# A nanobody against a MarR-type domain: what each mutation did at the interface

## The two chains and the site

The target was an HTH marR-type domain-containing protein from Sphingomonadales, a family best known for transcriptional regulators that bind DNA. The binder was a nanobody, the single-domain kind of antibody, and both chains were numbered sequentially from their first residue.

Target sequence: MMIDIEIREILEADIAFHSKFGMNFIRPEAKIMFLLKQNGPLSIKETMSFLDLSYRGFYILMRRMIEKGHVYVKADDSDGRVKRLVLAESIMDCS

Starting nanobody: QVQLQESGGGLVQAGGSLRLSCAASGNTYLTLTMGWYRQAPGKEREFVAAIKRNRIPNYADSVKGRFTISRDNAKNTVYLQMNSLKPEDTAVYYCASFFRAYWGQGTQVTVSS

Modelled complex:
Amino acid sequence: MMIDIEIREILEADIAFHSKFGMNFIRPEAKIMFLLKQNGPLSIKETMSFLDLSYRGFYILMRRMIEKGHVYVKADDSDGRVKRLVLAESIMDCS
Amino acid sequence: QVQLQESGGGLVQAGGSLRLSCAASGNTYLTLTMGWYRQAPGKEREFVAAIKRNRIPNYADSVKGRFTISRDNAKNTVYLQMNSLKPEDTAVYYCASFFRAYWGQGTQVTVSS
């Protein structure tokens, strides 16, 4: 069964919930996956800016997601000093 | 839905300063994080800086120490103070909100050597 859920609607609902109740209902791991699905690869710093986590909390989470095979880090093709988070191919297919 | 309007771009000599503004209107809850991006000719649009509603900023390494992002939540407006400008900062600067789902029209910044 295919569910036709737009990531934008999910992320908007989470923001609306947060604005009303002061809490998020999406776990930060899932939010990273949704952001990467919606936007493609994102720089590590940009990804951090979309989350309500401390610098340390974000890096611990990112390391854990890499260990679980959910995401990986790729050097930017045009500037190798910029590192990007990329959604793992197995997660992108979801089938 | 949110509308974003940038202003403050222009021509400036290297070492100079400019201040960009981005006023947001519409569904202002979609401005929880607002950001600046830039695109030089022939290059991909790149992240510059972002700021949360609680005013915590984040910067690309290429602009850290030279650019300052700030916001006025009462006016729902975000600012980018750009100091010590270099020719490589020349680009169209875009304001964005809601995780890059909404964009302004862009404002040209040109830094002459």

Every complex in this talk was modelled by computer, and the binding effects were predicted from those modelled interfaces; nothing was measured.

The site on the target was mostly helical. Leu11, Ile15, Leu35 and Phe50 offered greasy and aromatic surface. Around them sat charged residues of both signs: Arg8, Lys31 and Lys45 were basic, Glu12 and Glu46 acidic. Leu42, Ser43, Leu51 and Asp52 lay in loops, and Arg84 came from a strand. A binder here had to satisfy grease and charge side by side.

The starting nanobody could not be placed on this surface with any certainty, so contacts could not be assigned to its side chains. Each round below was built on the incumbent, the best design up to that point.

## The aromatic pair in CDR3

Round one combined Tyr59Trp in CDR2 with Phe98Trp and Phe99Met in CDR3. Computed against the incumbent, the trio came out negative for binding. Two positions received the bulkier indole ring, while Phe99 gave up its aromatic ring for a flexible thioether chain. Neither version settled into a dependable pose, so the contacts could not explain the drop. The start remained the incumbent.

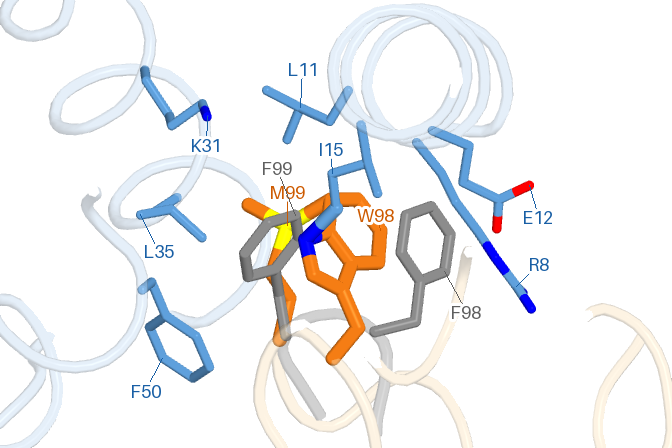
Close-up of Phe98Trp and Phe99Met, with the old side chains in gray, the new ones in orange, and target residues Arg8, Leu11, Glu12, Ile15, Lys31, Leu35 and Phe50 in blue. Dashes in these pictures mark polar contacts in a single prediction; the discussion ignores those that don't recur across predictions.

Round two brought Tyr29Ala in CDR1, Lys52Arg in CDR2 and Phe99Leu in CDR3. Together they were expected to weaken the complex with the target. Tyr29 lost nearly its whole side chain, Lys52 kept its positive charge in a broader form, and Phe99 became aliphatic. Again there was no reliable placement before or after, and no way to divide the blame. The incumbent stood.

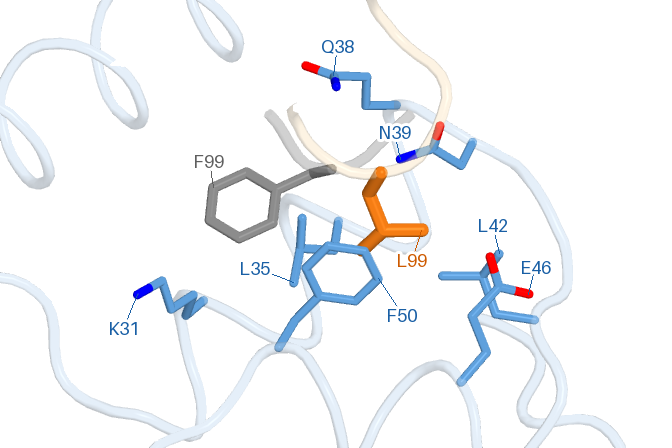
Close-up of Phe99Leu, with target residues Lys31, Leu35, Gln38, Asn39, Leu42, Glu46 and Phe50 drawn.

Round three carried one mutation, Phe98Tyr. The variant was predicted to bind less strongly than the incumbent, which was kept. The change added a single hydroxyl to the ring, making it more polar. Because it stood alone, the predicted loss belonged to this position, but without a trustworthy pose its cause stayed open.

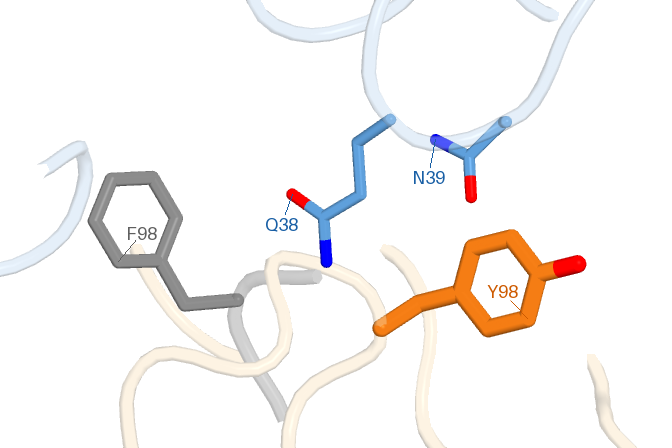
Close-up of Phe98Tyr, the old binder laid onto the new pose, with target residues Gln38 and Asn39 drawn.

## CDR1 and the rest of CDR3

Round four joined Tyr29Trp in CDR1 to Phe99Val and Tyr102Leu in CDR3. For binding to the target, the predicted direction was downward, and the incumbent held. CDR1 gained a larger aromatic, while CDR3 lost two aromatic rings to aliphatic side chains. The modelled placement was too uncertain to show which of these mattered.

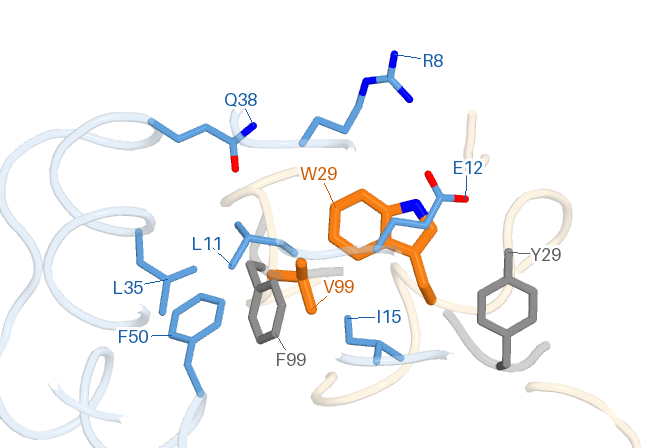
Close-up of Tyr29Trp and Phe99Val, with target residues Arg8, Leu11, Glu12, Ile15, Leu35, Gln38 and Phe50 drawn.

Round five was Leu30Tyr in CDR1 with Phe99Ile and Arg100Val in CDR3. Relative to the incumbent, predicted binding deteriorated, and nothing was carried forward. Leu30 became aromatic, Phe99 became a branched aliphatic, and Arg100 lost its positive charge. With no settled pose on either side of the change, the contacts offered no explanation.

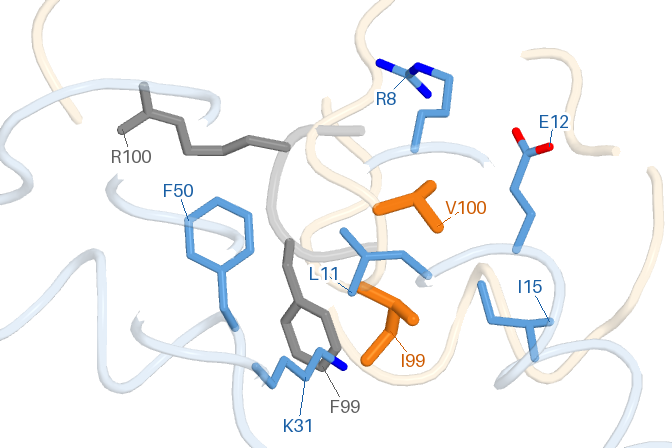
Close-up of Phe99Ile and Arg100Val, the old binder laid onto the new pose, with target residues Arg8, Leu11, Glu12, Ile15, Lys31 and Phe50 drawn.

Round six put Tyr59Trp in CDR2 together with Arg100Asp and Ala101Pro in CDR3. Given these three, the model would expect diminished binding, so the incumbent stayed. The charge at position 100 was reversed, and proline stiffened the backbone beside it. Either could disturb a loop, but no firm contacts existed to test that idea.

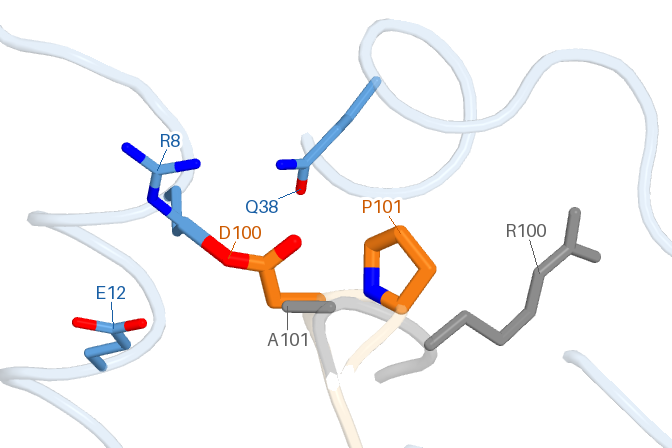
Close-up of Arg100Asp and Ala101Pro, the old binder laid onto the new pose, with target residues Arg8, Glu12 and Gln38 drawn.

Round seven combined Tyr29Phe and Leu32Tyr in CDR1 with Arg100Tyr in CDR3. Computed against the incumbent, the set was negative for binding. Tyr29 lost its hydroxyl, Leu32 gained a polar aromatic ring, and Arg100 traded its charge for another. The pose remained unsettled, the shares could not be separated, and the start was still the incumbent.

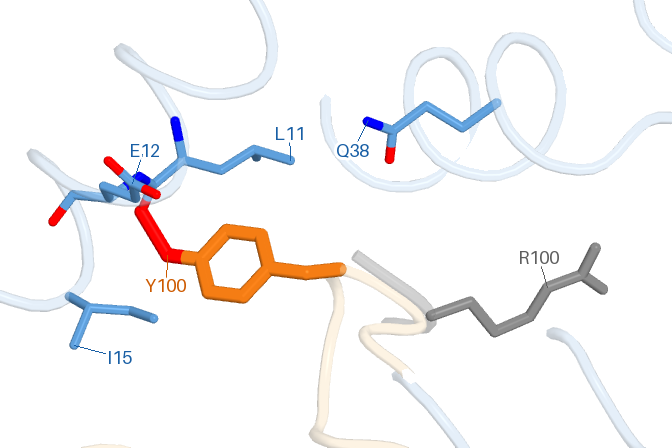
Close-up of Arg100Tyr, the old binder laid onto the new pose, with target residues Leu11, Glu12, Ile15 and Gln38 drawn.

## CDR3 positions 98 and 100

Round eight returned to position 98 with Phe98Pro alone. The mutation was expected to strengthen the complex with the target, and it became part of a new incumbent. Where Phe98 had no dependable contacts, Pro98 nestled against the target's Ile15, within an interface that could now be read. A plausible inference is that proline's rigid ring helped hold the loop in a shape that suited the site.

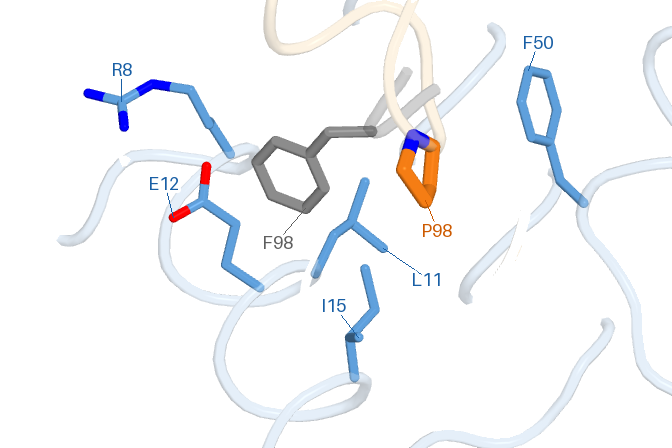
Close-up of Phe98Pro, with target residues Arg8, Leu11, Glu12, Ile15 and Phe50 drawn.

Round nine, built on the Pro98 design, carried Arg100Tyr by itself. The variant was predicted to bind much less strongly, and the incumbent was retained. Arg100 had formed a salt bridge with the target's Glu46. Tyrosine carries no positive charge to replace it, which may be why the dependable pose disappeared as well.

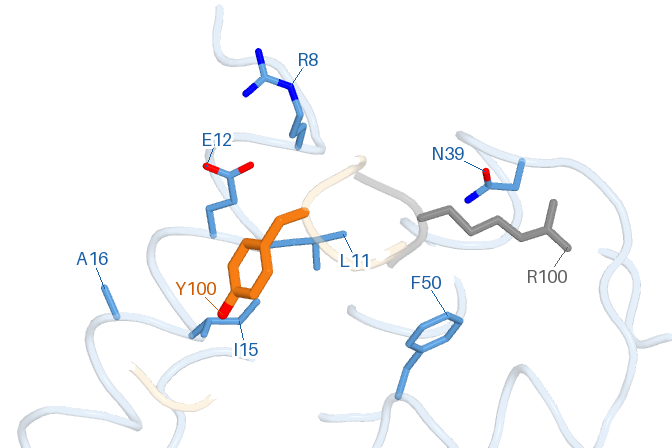
Close-up of Arg100Tyr, the variant laid onto the earlier design's pose, with target residues Arg8, Leu11, Glu12, Ile15, Ala16, Asn39 and Phe50 drawn.

## From position 98 to position 102

Round ten added Ile56Asn in CDR2 and Phe99Tyr plus Ala101Arg in CDR3. For binding to the target, the predicted direction was upward, by a large margin, and all three entered the incumbent. Phe99 had already lain against Leu11, Ile15, Leu35 and Phe50. Tyr99 kept that greasy footing and added contact and a hydrogen bond with Lys31, as a ring with a polar hydroxyl can do.

Arg101 rested on the target's Arg8, as Ala101 had, despite the like charges, and formed a salt bridge with Glu12. Nearby, Arg100 gained contact with Asn39 and Leu42. Asn58 exchanged a hydrogen bond to the backbone of Lys45 for contact with Ser49, and Leu32 let go of His18. Position 56 had no steady contact before or after. The predicted gain belonged to the group, since no round split it.

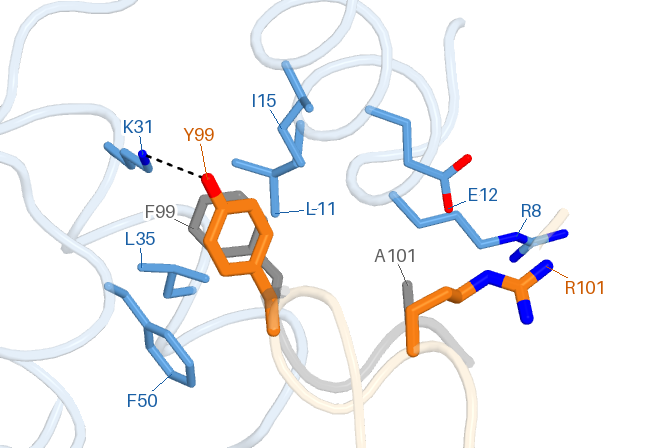
Close-up of Phe99Tyr and Ala101Arg, with target residues Arg8, Leu11, Glu12, Ile15, Lys31, Leu35 and Phe50 drawn.

Round eleven made one exchange, Arg101Lys. Relative to the incumbent, predicted binding deteriorated sharply, and Arg101 was kept. Lysine preserved the positive charge and the salt bridge with Glu12, yet lost the contact with Arg8, and neighboring Arg100 lost Asn39 and Leu42. Charge alone was therefore not enough here; arginine's broader, flatter end may have suited the spot better.

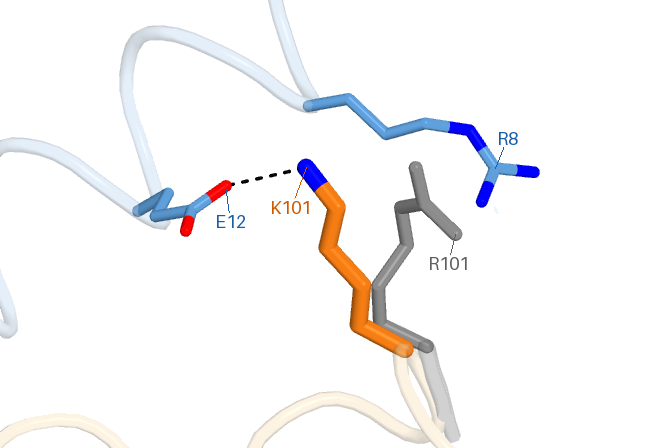
Close-up of Arg101Lys, with target residues Arg8 and Glu12 drawn.

Round twelve spread across two loops: Leu30Thr in CDR1, with Pro98Glu and Tyr102Ser in CDR3. Given these mutations, the model would expect greatly diminished binding, and the incumbent stood. Leu30 had covered Glu12 and Ile15, Pro98 had covered Ile15, and Tyr102 had hydrogen-bonded to Glu12. After the swap no dependable pose remained. Replacing two nonpolar side chains with polar ones probably cost greasy contact at Ile15, though the round could not say which change hurt most.

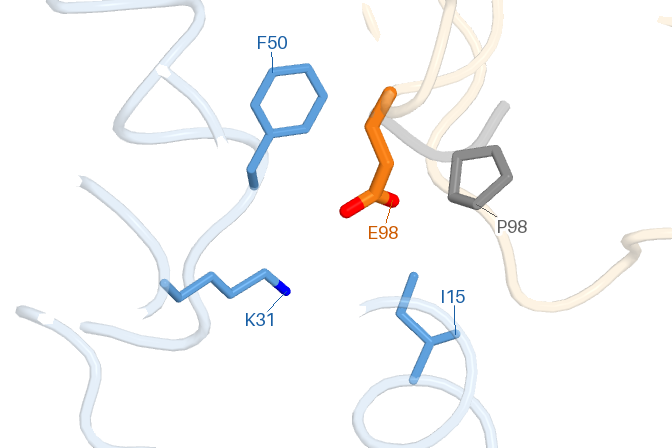
Close-up of Pro98Glu, with target residues Ile15, Lys31 and Phe50 drawn.

## CDR2 and its surroundings

Round thirteen paired Lys52Ser and Asn58Asp in CDR2 with Pro98Glu in CDR3. Computed against the incumbent, the combination was negative for binding, and it was set aside. The nanobody shifted to a different pose. Lys52 had touched Ser49 and hydrogen-bonded to the backbone of Leu51, whereas Ser52 made only fleeting contact with Gln38 and Asn39. Asp58 found a salt bridge with Arg8 but sat close to the like-charged Glu6, and Glu98 leaned on Phe50. The new contacts evidently did not make up for the old, but the shift blurred the reason.

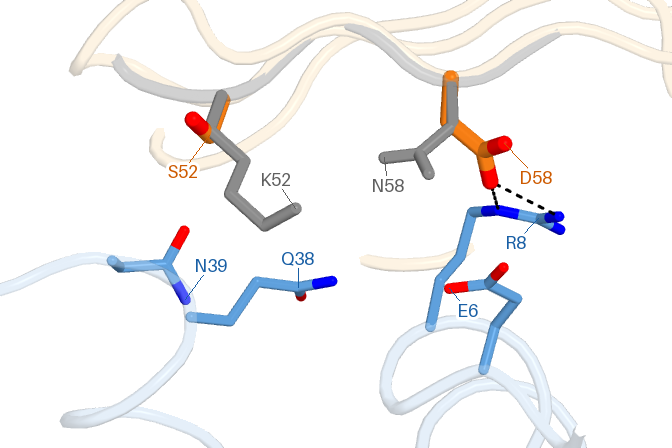
Close-up of Lys52Ser and Asn58Asp, the old binder laid onto the new pose, with target residues Glu6, Arg8, Gln38 and Asn39 drawn.

Round fourteen isolated position 52 with Lys52Asp. The mutation was expected to weaken the complex with the target severely, so the incumbent kept its lysine. The contacts with Ser49 and the backbone of Leu51 vanished, and the new aspartate held nothing steady. A short acidic side chain probably could not stand in for a long basic one.

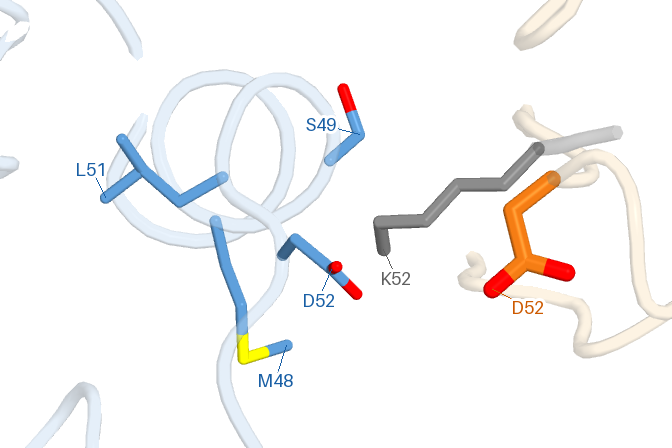
Close-up of Lys52Asp, with target residues Met48, Ser49, Leu51 and Asp52 drawn.

Round fifteen joined Tyr29Glu in CDR1 to Lys52Arg and Pro57Ala in CDR2. The variant was predicted to bind more strongly than the incumbent, and its three mutations were carried forward. Arg52 hydrogen-bonded to the backbone of Ser49 and Phe50 and lay against Leu51 and the target's Asp52, although it came near the like-charged Lys31. Arg53 also gained a hydrogen bond to Ser19.

Tyr29 had rested on Ala16; Glu29 only brushed Ile15 and Ser19. Position 57 was out of steady contact throughout. Arginine's several polar groups offer a likely reason for the richer bonding at position 52, but the predicted improvement was shared by the whole set.

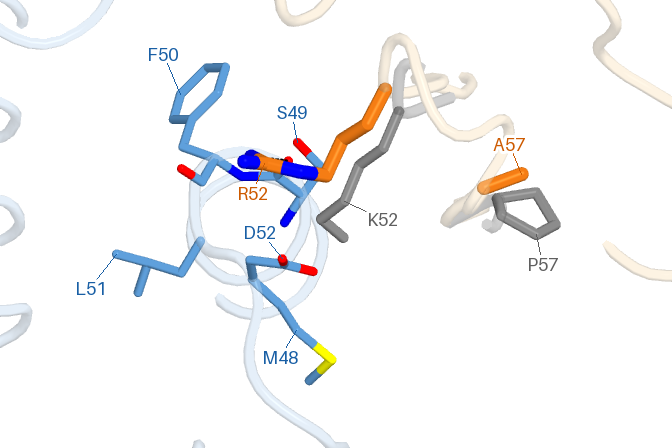
Close-up of Lys52Arg and Pro57Ala, with target residues Met48, Ser49, Phe50, Leu51 and Asp52 drawn.

Round sixteen tested Arg55Gly alone. For binding to the target, the predicted direction was none: the variant came out about level, and the incumbent kept Arg55. Neither side chain had a steady contact with the target, which fits the flat result.

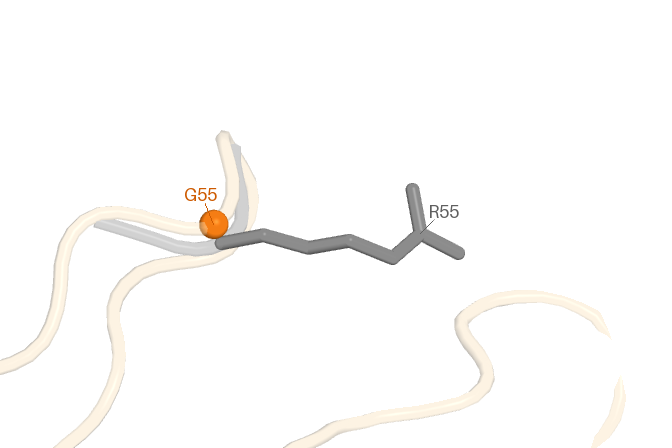
Close-up of Arg55Gly, where no target residue is close enough to be drawn.

## The finished complex

The best design overall was the incumbent from round fifteen, predicted to bind far better than the start. It carried Tyr29Glu + Lys52Arg + Ile56Asn + Pro57Ala + Phe98Pro + Phe99Tyr + Ala101Arg.

Final nanobody: QVQLQESGGGLVQAGGSLRLSCAASGNTELTLTMGWYRQAPGKEREFVAAIRRNRNANYADSVKGRFTISRDNAKNTVYLQMNSLKPEDTAVYYCASPYRRYWGQGTQVTVSS

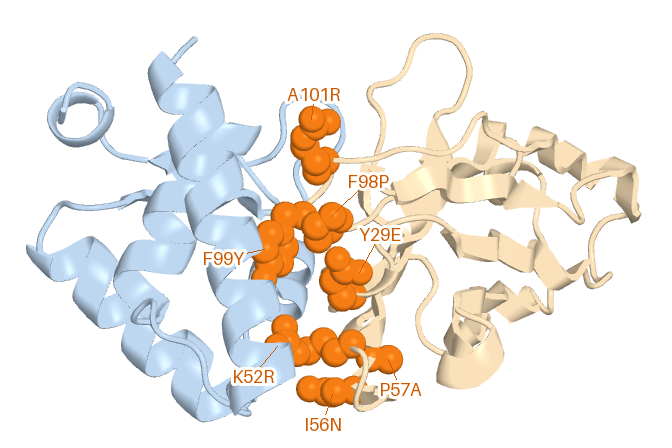
The whole final complex, with the target in pale blue, the binder in pale orange, and the side chains that differ from the start as orange spheres.

## What this target wants from a binder

The predictions favored a CDR3 that combined grease with positive charge. At position 98, proline against Ile15 was the best-supported choice: it helped on its own, tyrosine in the starting design did not, and glutamate appeared only in losing combinations. At position 99, an aromatic ring suited the pocket of Leu11, Ile15, Leu35 and Phe50, and tyrosine also reached Lys31. Methionine, leucine, valine and isoleucine all sat in weaker sets, though never alone and never in a settled pose.

Position 100 called for arginine, which met Glu46; losing it alone was predicted to be very costly. Position 101 also favored arginine, and lysine was a poor substitute even with its salt bridge to Glu12. In the final model, Arg101 kept its contact with Arg8, but that salt bridge was no longer seen, so its importance remained uncertain.

In CDR2, position 52 wanted a long basic side chain that could reach the backbone around Ser49, Phe50 and Leu51. Aspartate there was clearly unfavorable. Arginine looked promising but was never tested alone, and it had also appeared in a losing set on the start. Asn58 added contact with Ser49, while position 55 tolerated glycine.

CDR1 supplied the nonpolar cover, with Leu30 and Leu32 on Ile15 and Thr33 on Phe50. The framework helped too: Tyr37 and Phe47 lay against Glu46, Glu44 paired with Arg84, and Asp61 paired with Lys45. These framework residues were never varied, so their worth was inferred from contacts alone.

The predictions, then, favored keeping the nonpolar cover over Ile15, an aromatic at 99 and arginines at 100 and 101. They advised against acid at position 52, and against assuming that side chains of equal charge are interchangeable.